Scientist: A phenylalanine on a beta strand stands out at this site on the ATP synthase epsilon chain from Planctomycetota. The binder is a nanobody, numbered sequentially rather than by an antibody scheme.

The target is: MADLRLVLVTPEKTLFDRPVASLQVPLFDGGAGVYPGRAPLVGRLGAGVLRLRGAGGESESYFIDGGFVQVKGPVVSVLTNSAVECGQISRRVAQQQLSAVLAERAALDEEYRSKARRIETARRRLQAAGRE

The starting binder is: QVQLVESGGGLVQAGGSLRLSCAASGSLSRVLAMGWYRQAPGKQRELVAAIAFNGMILYADSVKGRFTLSRDNAKNTVYLQMNSLKPEDTAVYYCNVAKRDDYWGQGTQVTVSS

This is the structural model for those sequences.
């Protein structure tokens, strides 16, 4: 089987543009696996972990803050506002960020919805963080 | 922080066409995509078409070949040309600007009669 090609980009730069054997993307409503030969897919991403397996068998994980995915033939394009390798996420800092979001005041409906999204993102980031 | 002004909805017979427009203003740096979602009664809001910051255009399979999304960068406006409309396209159509948060228009009703 031919490998997939993952192109991971933010508005500022390309973060990853290499062959991969497979990947799992965090769709808005649940994770999905992408393997060679998968039918075309376009979808909205949630905040979560993008997992990939490299051509040499290596495993890498990135925490992404939502975005979009397109699968077109062997090319998988992931567009996001930010991506960070999960091993670079400090568990203590992630816990502090979650605590700070939980403590924020929200008075308006838009503020409540934004806070709820940010809480969920912070929880998933903490879950993705390595142990210290 | 982002304001969206939608227009172009309405009632049309099956096989007809409509053109939706959405003008965005406010804080438009670091936008991932602009586009359109729709929501029929009792269903979840679904992506129809979006144009990303790198110019890539994404279409839902159900509208591919019938709908065309375009962008006027000078006006921060996206247009959705909807051709060969079907009763199944009946929904409220929402303009979306995707950044870290999503920003939504008020929605415009599109009704396609048999």
């Amino acid at each position: 089987m031919a490998d997939l090609r993952l192109v991971l980009v933010t508005p500022e730069k390309t973060l990853f543009d290499r062959p991969v054997a497979s990947l799992q993307v965090p769709l808005f409503d649940g994770g999905a696996g992408v393997y060679p030969g998968r039918a075309p897919l376009v979808g909205r991403l949630g905040a979560g972990v993008l997992r990939l397996r490299g051509a040499g068998g290596e495993s890498e994980s990135y925490f992404i803050d939502g975005g979009f995915v397109q699968v077109k033939g062997p090319v998988v394009s992931v567009l996001t506002n930010s991506a960070v390798e999960c091993g670079q996420i400090s568990r203590r800092v992630a816990q502090q960020q979650l605590s700070a979001v939980l403590a924020e005041r929200a008075a308006l409906d838009e503020e409540y919805r934004s806070k709820a999204r940010r809480i969920e993102t912070a929880r998933r980031r903490l879950q993705a963080a390595g142990r210290e | 922080q982002v304001q969206l002004v939608e227009s172009g909805g309405g009632l049309v017979q099956a096989g007809g066409s409509l053109r939706l427009s959405c003008a965005a203003s406010g804080s438009l740096s670091r936008v991932l995509a602009m586009g359109w979602y729709r929501q029929a009664p009792g269903k979840q809001r679904e992506l129809v078409a979006a144009i990303a910051f790198n110019g890539m255009i994404l279409y839902a399979d159900s509208v591919k070949g019938r709908f065309t999304l375009s962008r006027d960068n000078a006006k921060n406006t996206v247009y959705l040309q909807m051709n060969s409309l079907k009763p199944e396209d009946t929904a409220v159509y929402y303009c979306n600007v995707a950044k870290r948060d999503d920003y939504w228009g008020q929605g415009t009703q599109v009704t396609v009669s048999s």

Colleague: That is the target's Phe68. Every structure and effect on binding here is a computational prediction, not a measurement. Each variant is compared with the parent, the best design so far.

Scientist: Is Leu32→Ser, in the binder's CDR1, a favourable swap?

Colleague: No, it is predicted to be very unfavourable. Leu32 rests against the target's Pro11, Phe68, Thr80 and Asn81, and with serine no reliable pose emerges. A small polar side chain probably cannot fill that space.

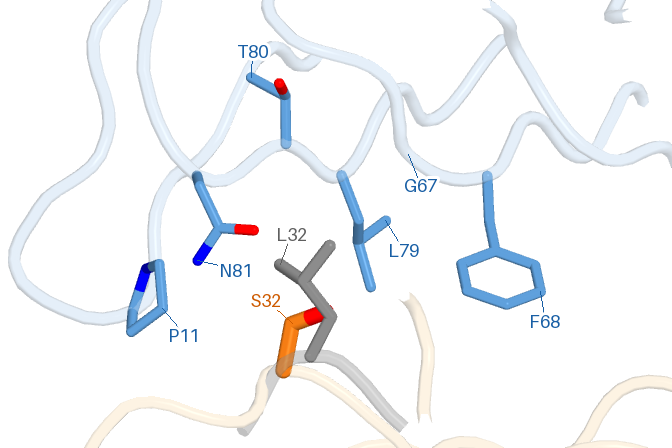
Leu32→Ser on the parent's pose near target Phe68 and Asn81, with the old side chain gray, the new one orange and target residues blue. In every panel, a dashed line is a polar contact in that particular model; the text follows the consensus of the predictions, so the two can differ.

Scientist: Does Arg30→Pro, also in CDR1, enhance binding?

Colleague: No, predicted binding is about the same. Arginine's salt bridge to target Glu12 and hydrogen bond to the Asn81 backbone disappear, while binder Leu58 gains contact with target Phe68. Those polar links seem dispensable.

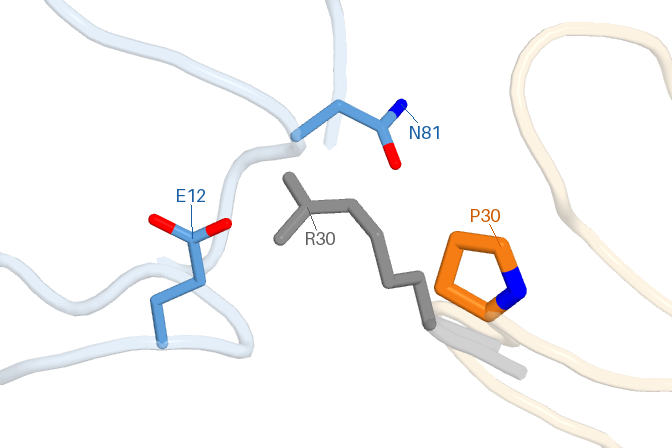
Arg30→Pro with target Glu12 and Asn81.

Scientist: If we introduce Asp102→Gln in CDR3, should we expect improvement?

Colleague: No, expect a steep decline. Removing the charge breaks a salt bridge with target Arg44, and glutamine meets target Val9 and the Thr10 backbone in a shifted pose. Binder Tyr37 loses its bond to Arg44 too, so the bridge may anchor this parent.

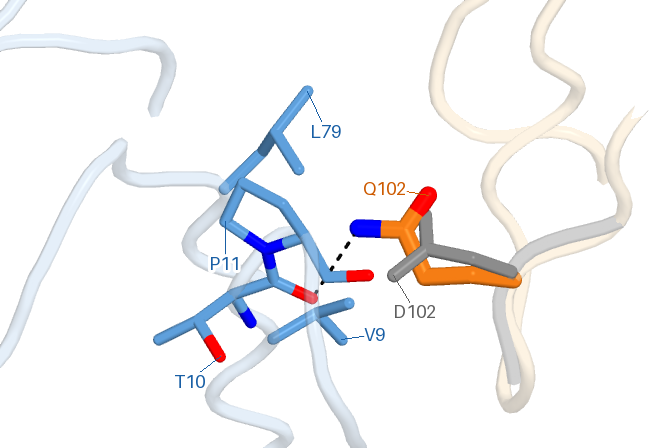
Asp102→Gln near target Val9 and Thr10, with the parent laid onto the new pose.

Scientist: Could you say whether Arg30→Asn is favourable?

Colleague: Yes, it is predicted to be, and it becomes the parent. The shorter, neutral asparagine lies against target Glu12, with a hydrogen bond replacing the salt bridge. Binder framework Arg45 now pairs with target Glu110, while binder Asp101 and Asp102 lose their salt bridges, so the benefit may reflect a wider rearrangement.

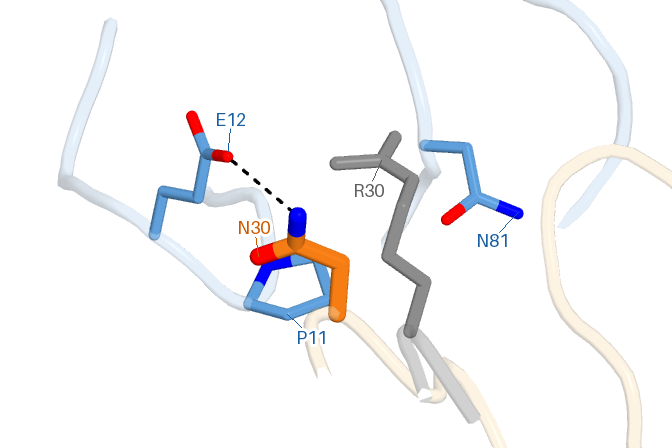
Arg30→Asn with target Pro11, Glu12 and Asn81.

Scientist: Does Leu32→Pro strengthen binding?

Colleague: No, modelled binding falls sharply. Leucine touches target Phe68, Leu79, Thr80 and Asn81, whereas the proline variant cannot be placed with confidence. Proline lacks leucine's reach and may distort the loop.

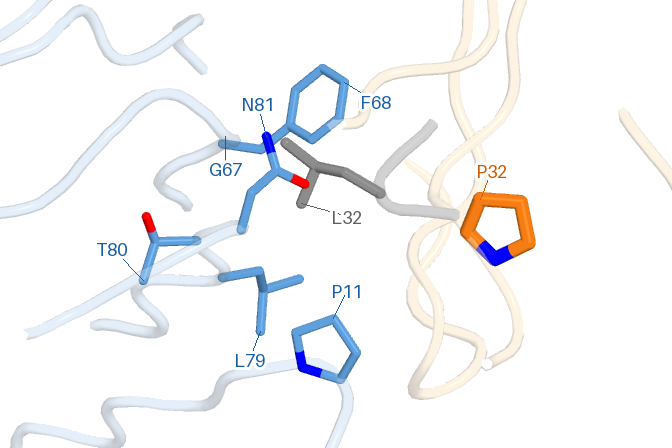
Leu32→Pro with target Phe68, Leu79 and Asn81.

Scientist: Should we expect a gain from Phe53→Met in CDR2?

Colleague: No, expect a large loss. The ring covers target Val9, Thr10, Pro11 and Leu79, but methionine only grazes Pro11, and the pose moves. This largely nonpolar patch seems to prefer a broad, rigid partner.

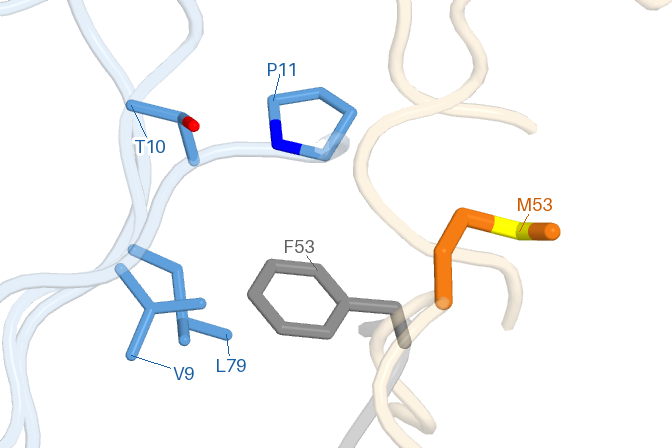
Phe53→Met with target Val9, Thr10, Pro11 and Leu79.

Scientist: Is Leu32→Val a favourable change?

Colleague: No, the prediction is strongly unfavourable. Valine keeps target Phe68, Thr80 and Asn81 but misses Leu79. The binder shifts and loses its bridge to target Glu110, suggesting that length matters as well as hydrophobicity.

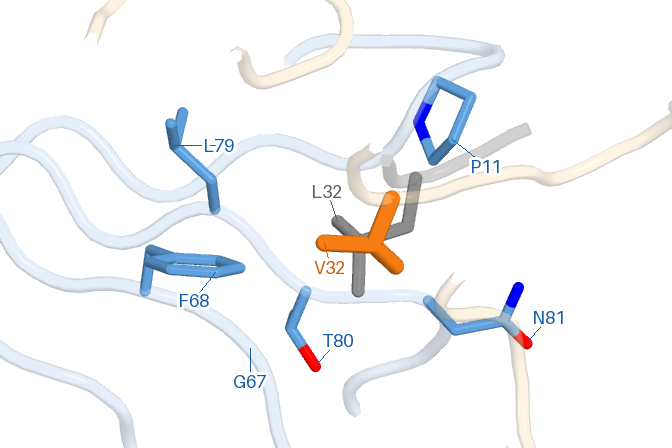
Leu32→Val with target Phe68, Leu79 and Thr80.

Scientist: Does Ala98→Asp in CDR3 enhance binding?

Colleague: Yes, predicted binding improves, making this the parent. Alanine has no lasting contact, while aspartate accepts a hydrogen bond from target Asn81. Binder Arg100 also gains a backbone bond to Asn81, replacing one from Lys99. These gains may outweigh binder Asn30 losing its bond to target Glu12.

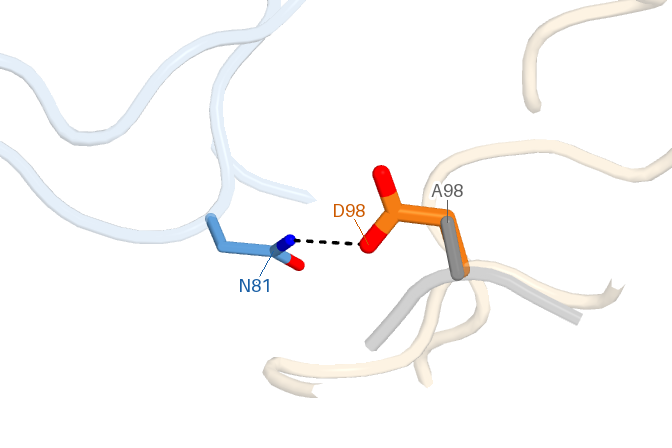
Ala98→Asp with target Asn81.

Scientist: If we introduce Phe53→Thr, should the binder improve?

Colleague: No, expect a marked decline. Of the ring's target partners, threonine retains only Pro11. It is probably too small to span the patch.

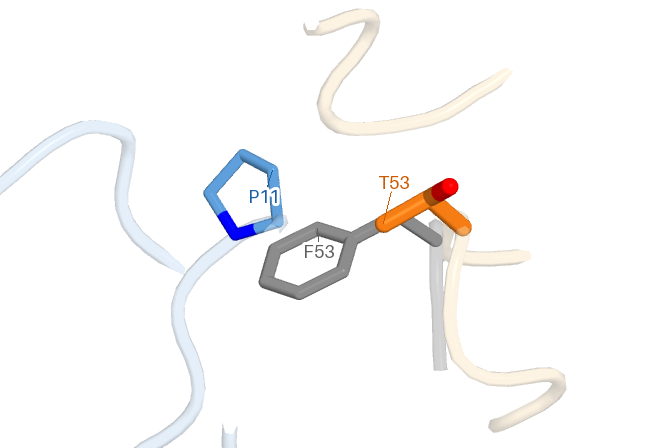
Phe53→Thr near target Pro11, with the parent laid onto the new pose.

Scientist: Are Asn30→Ser, Leu32→Tyr, Ala50→Pro in CDR2 and Asp102→Trp favourable together?

Colleague: No, they are predicted to be highly unfavourable. Serine bonds to target Glu12, proline keeps alanine's contact with target Phe68, and tryptophan lies against target Arg44 and Arg117. Tyrosine reaches the target's Gly67 backbone but leaves Phe68, Leu79 and Thr80, and binder Asp98 loses its bond to target Asn81. Those losses may matter, but no single swap can be blamed.

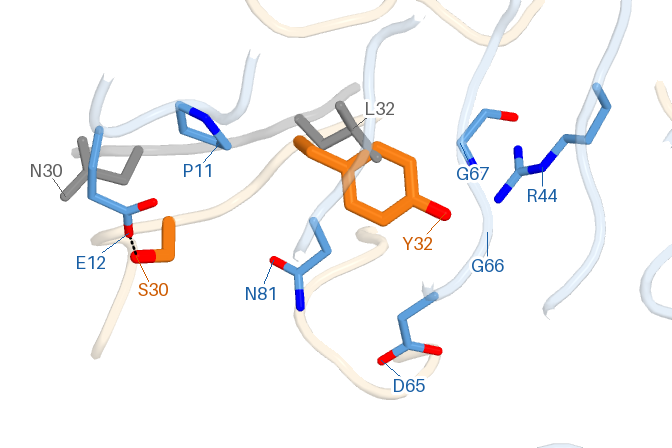
Leu32→Tyr and Asn30→Ser with target Glu12, Gly67 and Asn81.

Scientist: Does Arg100→His in CDR3 improve binding?

Colleague: No, computed binding is essentially unaltered, so the parent stays. Histidine gives up arginine's links to target Glu12 and the Asn81 backbone. It still leans on Asn81 and bonds to it through its own backbone, which may suffice.

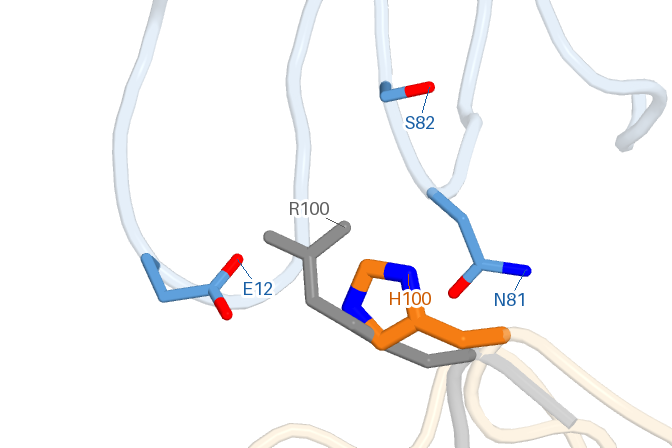
Arg100→His with target Glu12, Asn81 and Ser82.

Scientist: Should we expect improvement from Asn30→Ala, Leu32→Trp, Phe53→Met and Met56→Ile combined?

Colleague: No, expect a severe drop. In the parent, CDR2's Met56 touches target Val42, Phe68 and Gln70, and the other three residues also make contact. The variant has no dependable pose to interpret, though Phe53→Met alone is already costly in an earlier parent.

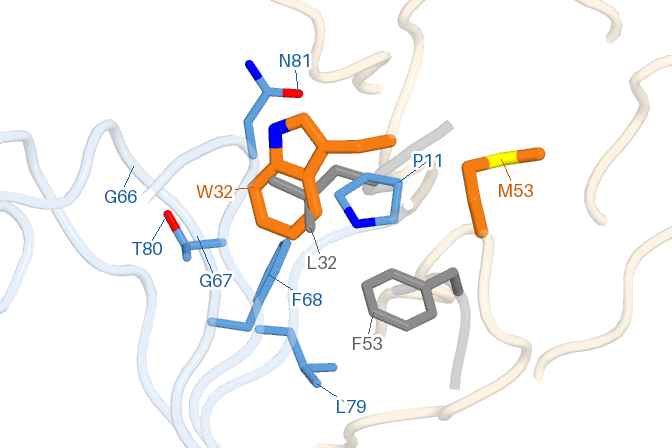
Leu32→Trp and Phe53→Met with target Pro11, Phe68 and Leu79.

Scientist: Could you say whether Phe53→Tyr is favourable?

Colleague: It is predicted to be unfavourable. Tyrosine keeps target Thr10, Pro11 and Leu79 and bonds to the Thr10 backbone, but loses Val9. Keeping the ring may explain why it costs less than methionine or threonine.

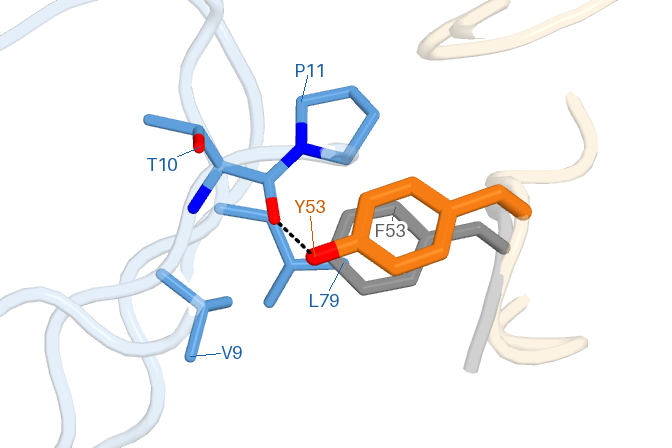
Phe53→Tyr with target Val9, Thr10, Pro11 and Leu79.

Scientist: Does Gly55→Asp in CDR2 enhance binding?

Colleague: No, predicted binding hardly changes, and glycine stays. Neither residue makes a consistent contact with the target.

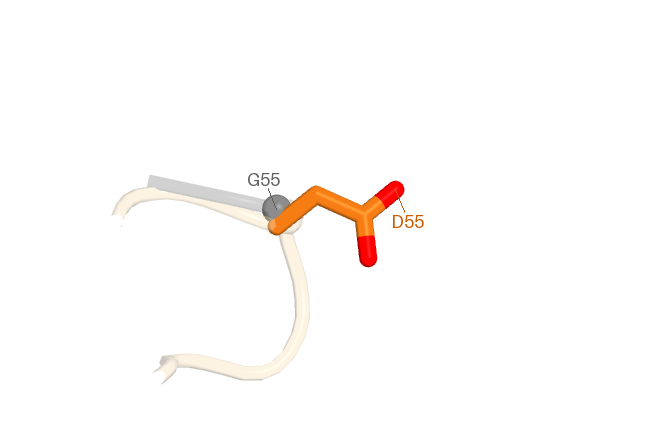
Gly55→Asp, with no target residue close enough to draw.

Scientist: If we introduce Leu28→Ile, Ala52→Val, Arg100→His and Asp102→Gln, should the binder improve?

Colleague: Yes, improvement is expected, and all four carry forward. Position 28 in CDR1 stays out of contact. In CDR2, valine settles against target Phe68 and Leu79, which alanine only brushes, and binder Asn54 gains a bond to target Gln70. Histidine holds target Asn81, and glutamine rests on target Arg117. No swap earns the credit alone. Asp102 no longer bridges to target Arg44 in the parent, which may be why glutamine is now tolerated.

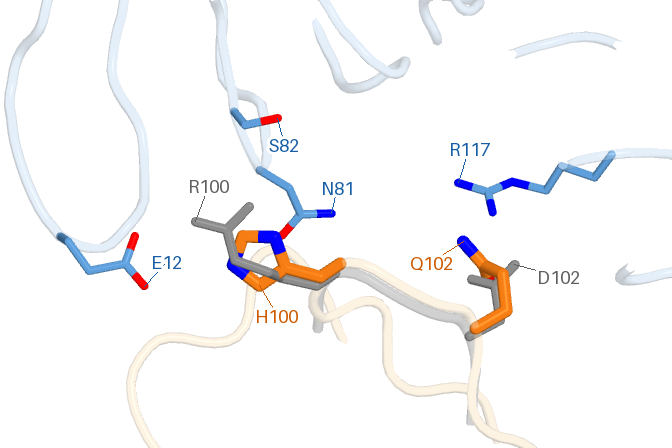
Arg100→His and Asp102→Gln with target Glu12, Asn81 and Arg117.

Scientist: Is combining Asn30→Asp, Leu32→Phe, Asn54→Arg and Asp98→Met favourable?

Colleague: No, it is predicted to be far worse. Phenylalanine keeps leucine's partners and adds target Gly67, but the pose shifts. Position 30 leaves target Glu12, arginine trades target Gln70 and Leu79 for the Thr10 backbone, and methionine touches target Phe68 instead of bonding to Asn81. Their effects cannot be separated.

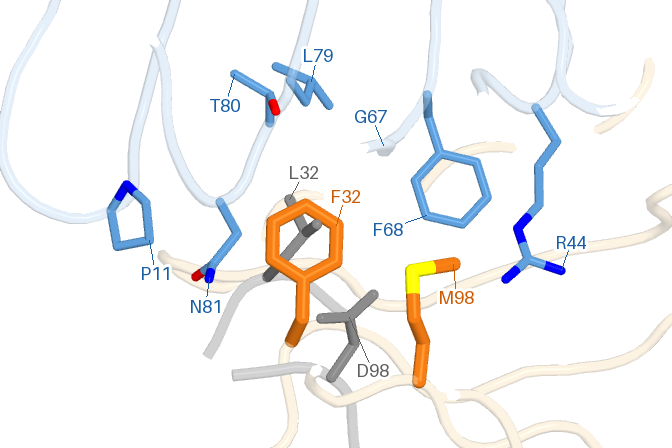
Leu32→Phe and Asp98→Met with target Gly67, Phe68 and Asn81.

Scientist: Does Asp98→Glu enhance binding?

Colleague: No, it reduces predicted binding. Glutamate only skims target Phe68, and both it and binder His100 lose their bonds to target Asn81. The bridge to target Glu110 also goes. With charge unchanged, the extra length is the likely problem.

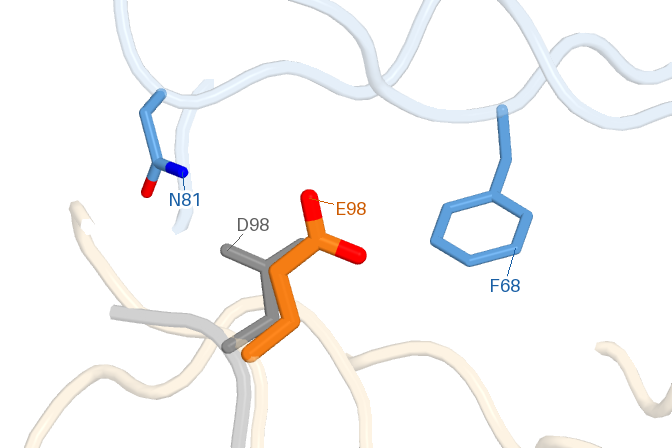
Asp98→Glu with target Phe68 and Asn81.

Scientist: Which design comes out best overall?

Colleague: The one carrying Leu28→Ile, Arg30→Asn, Ala52→Val, Ala98→Asp, Arg100→His and Asp102→Gln. It is predicted to bind far better than the start, with a confidently modelled interface.

Its sequence is: QVQLVESGGGLVQAGGSLRLSCAASGSISNVLAMGWYRQAPGKQRELVAAIVFNGMILYADSVKGRFTLSRDNAKNTVYLQMNSLKPEDTAVYYCNVDKHDQYWGQGTQVTVSS

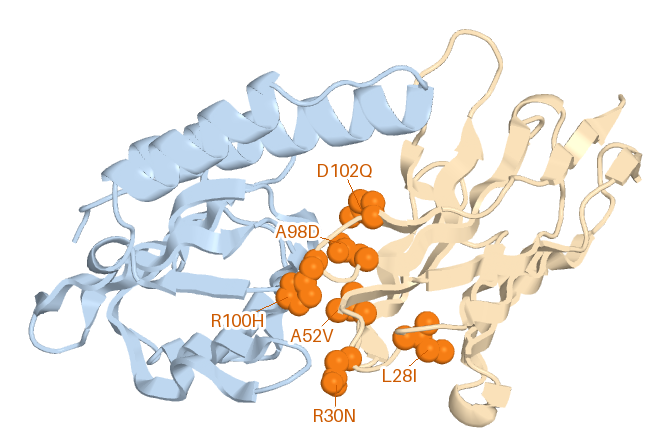
The final complex, with the target pale blue, the binder pale orange and side chains that differ from the start as orange spheres.

Scientist: So what does this target want from a binder?

Colleague: The predictions favour closely fitted nonpolar contacts: binder Leu32 and Val52 on target Phe68 and Leu79, binder Met56 also on Phe68, and binder Phe53 across target Val9 to Pro11. Around these, they favour short polar side chains, with binder Asn30 beside target Glu12 and binder Asp98 bonding to target Asn81. Binder Arg45 and Asp101 pair with Glu110 and Arg117 in the target's helical region, though no swap tests them directly.

Binder positions 55 and 100 appear more forgiving, and the need for an acid at 102 seems to depend on the pose. The predictions argue against shrinking Leu32, replacing Phe53 or lengthening Asp98. Aromatics at 32 also fare badly, though they appear only alongside other swaps.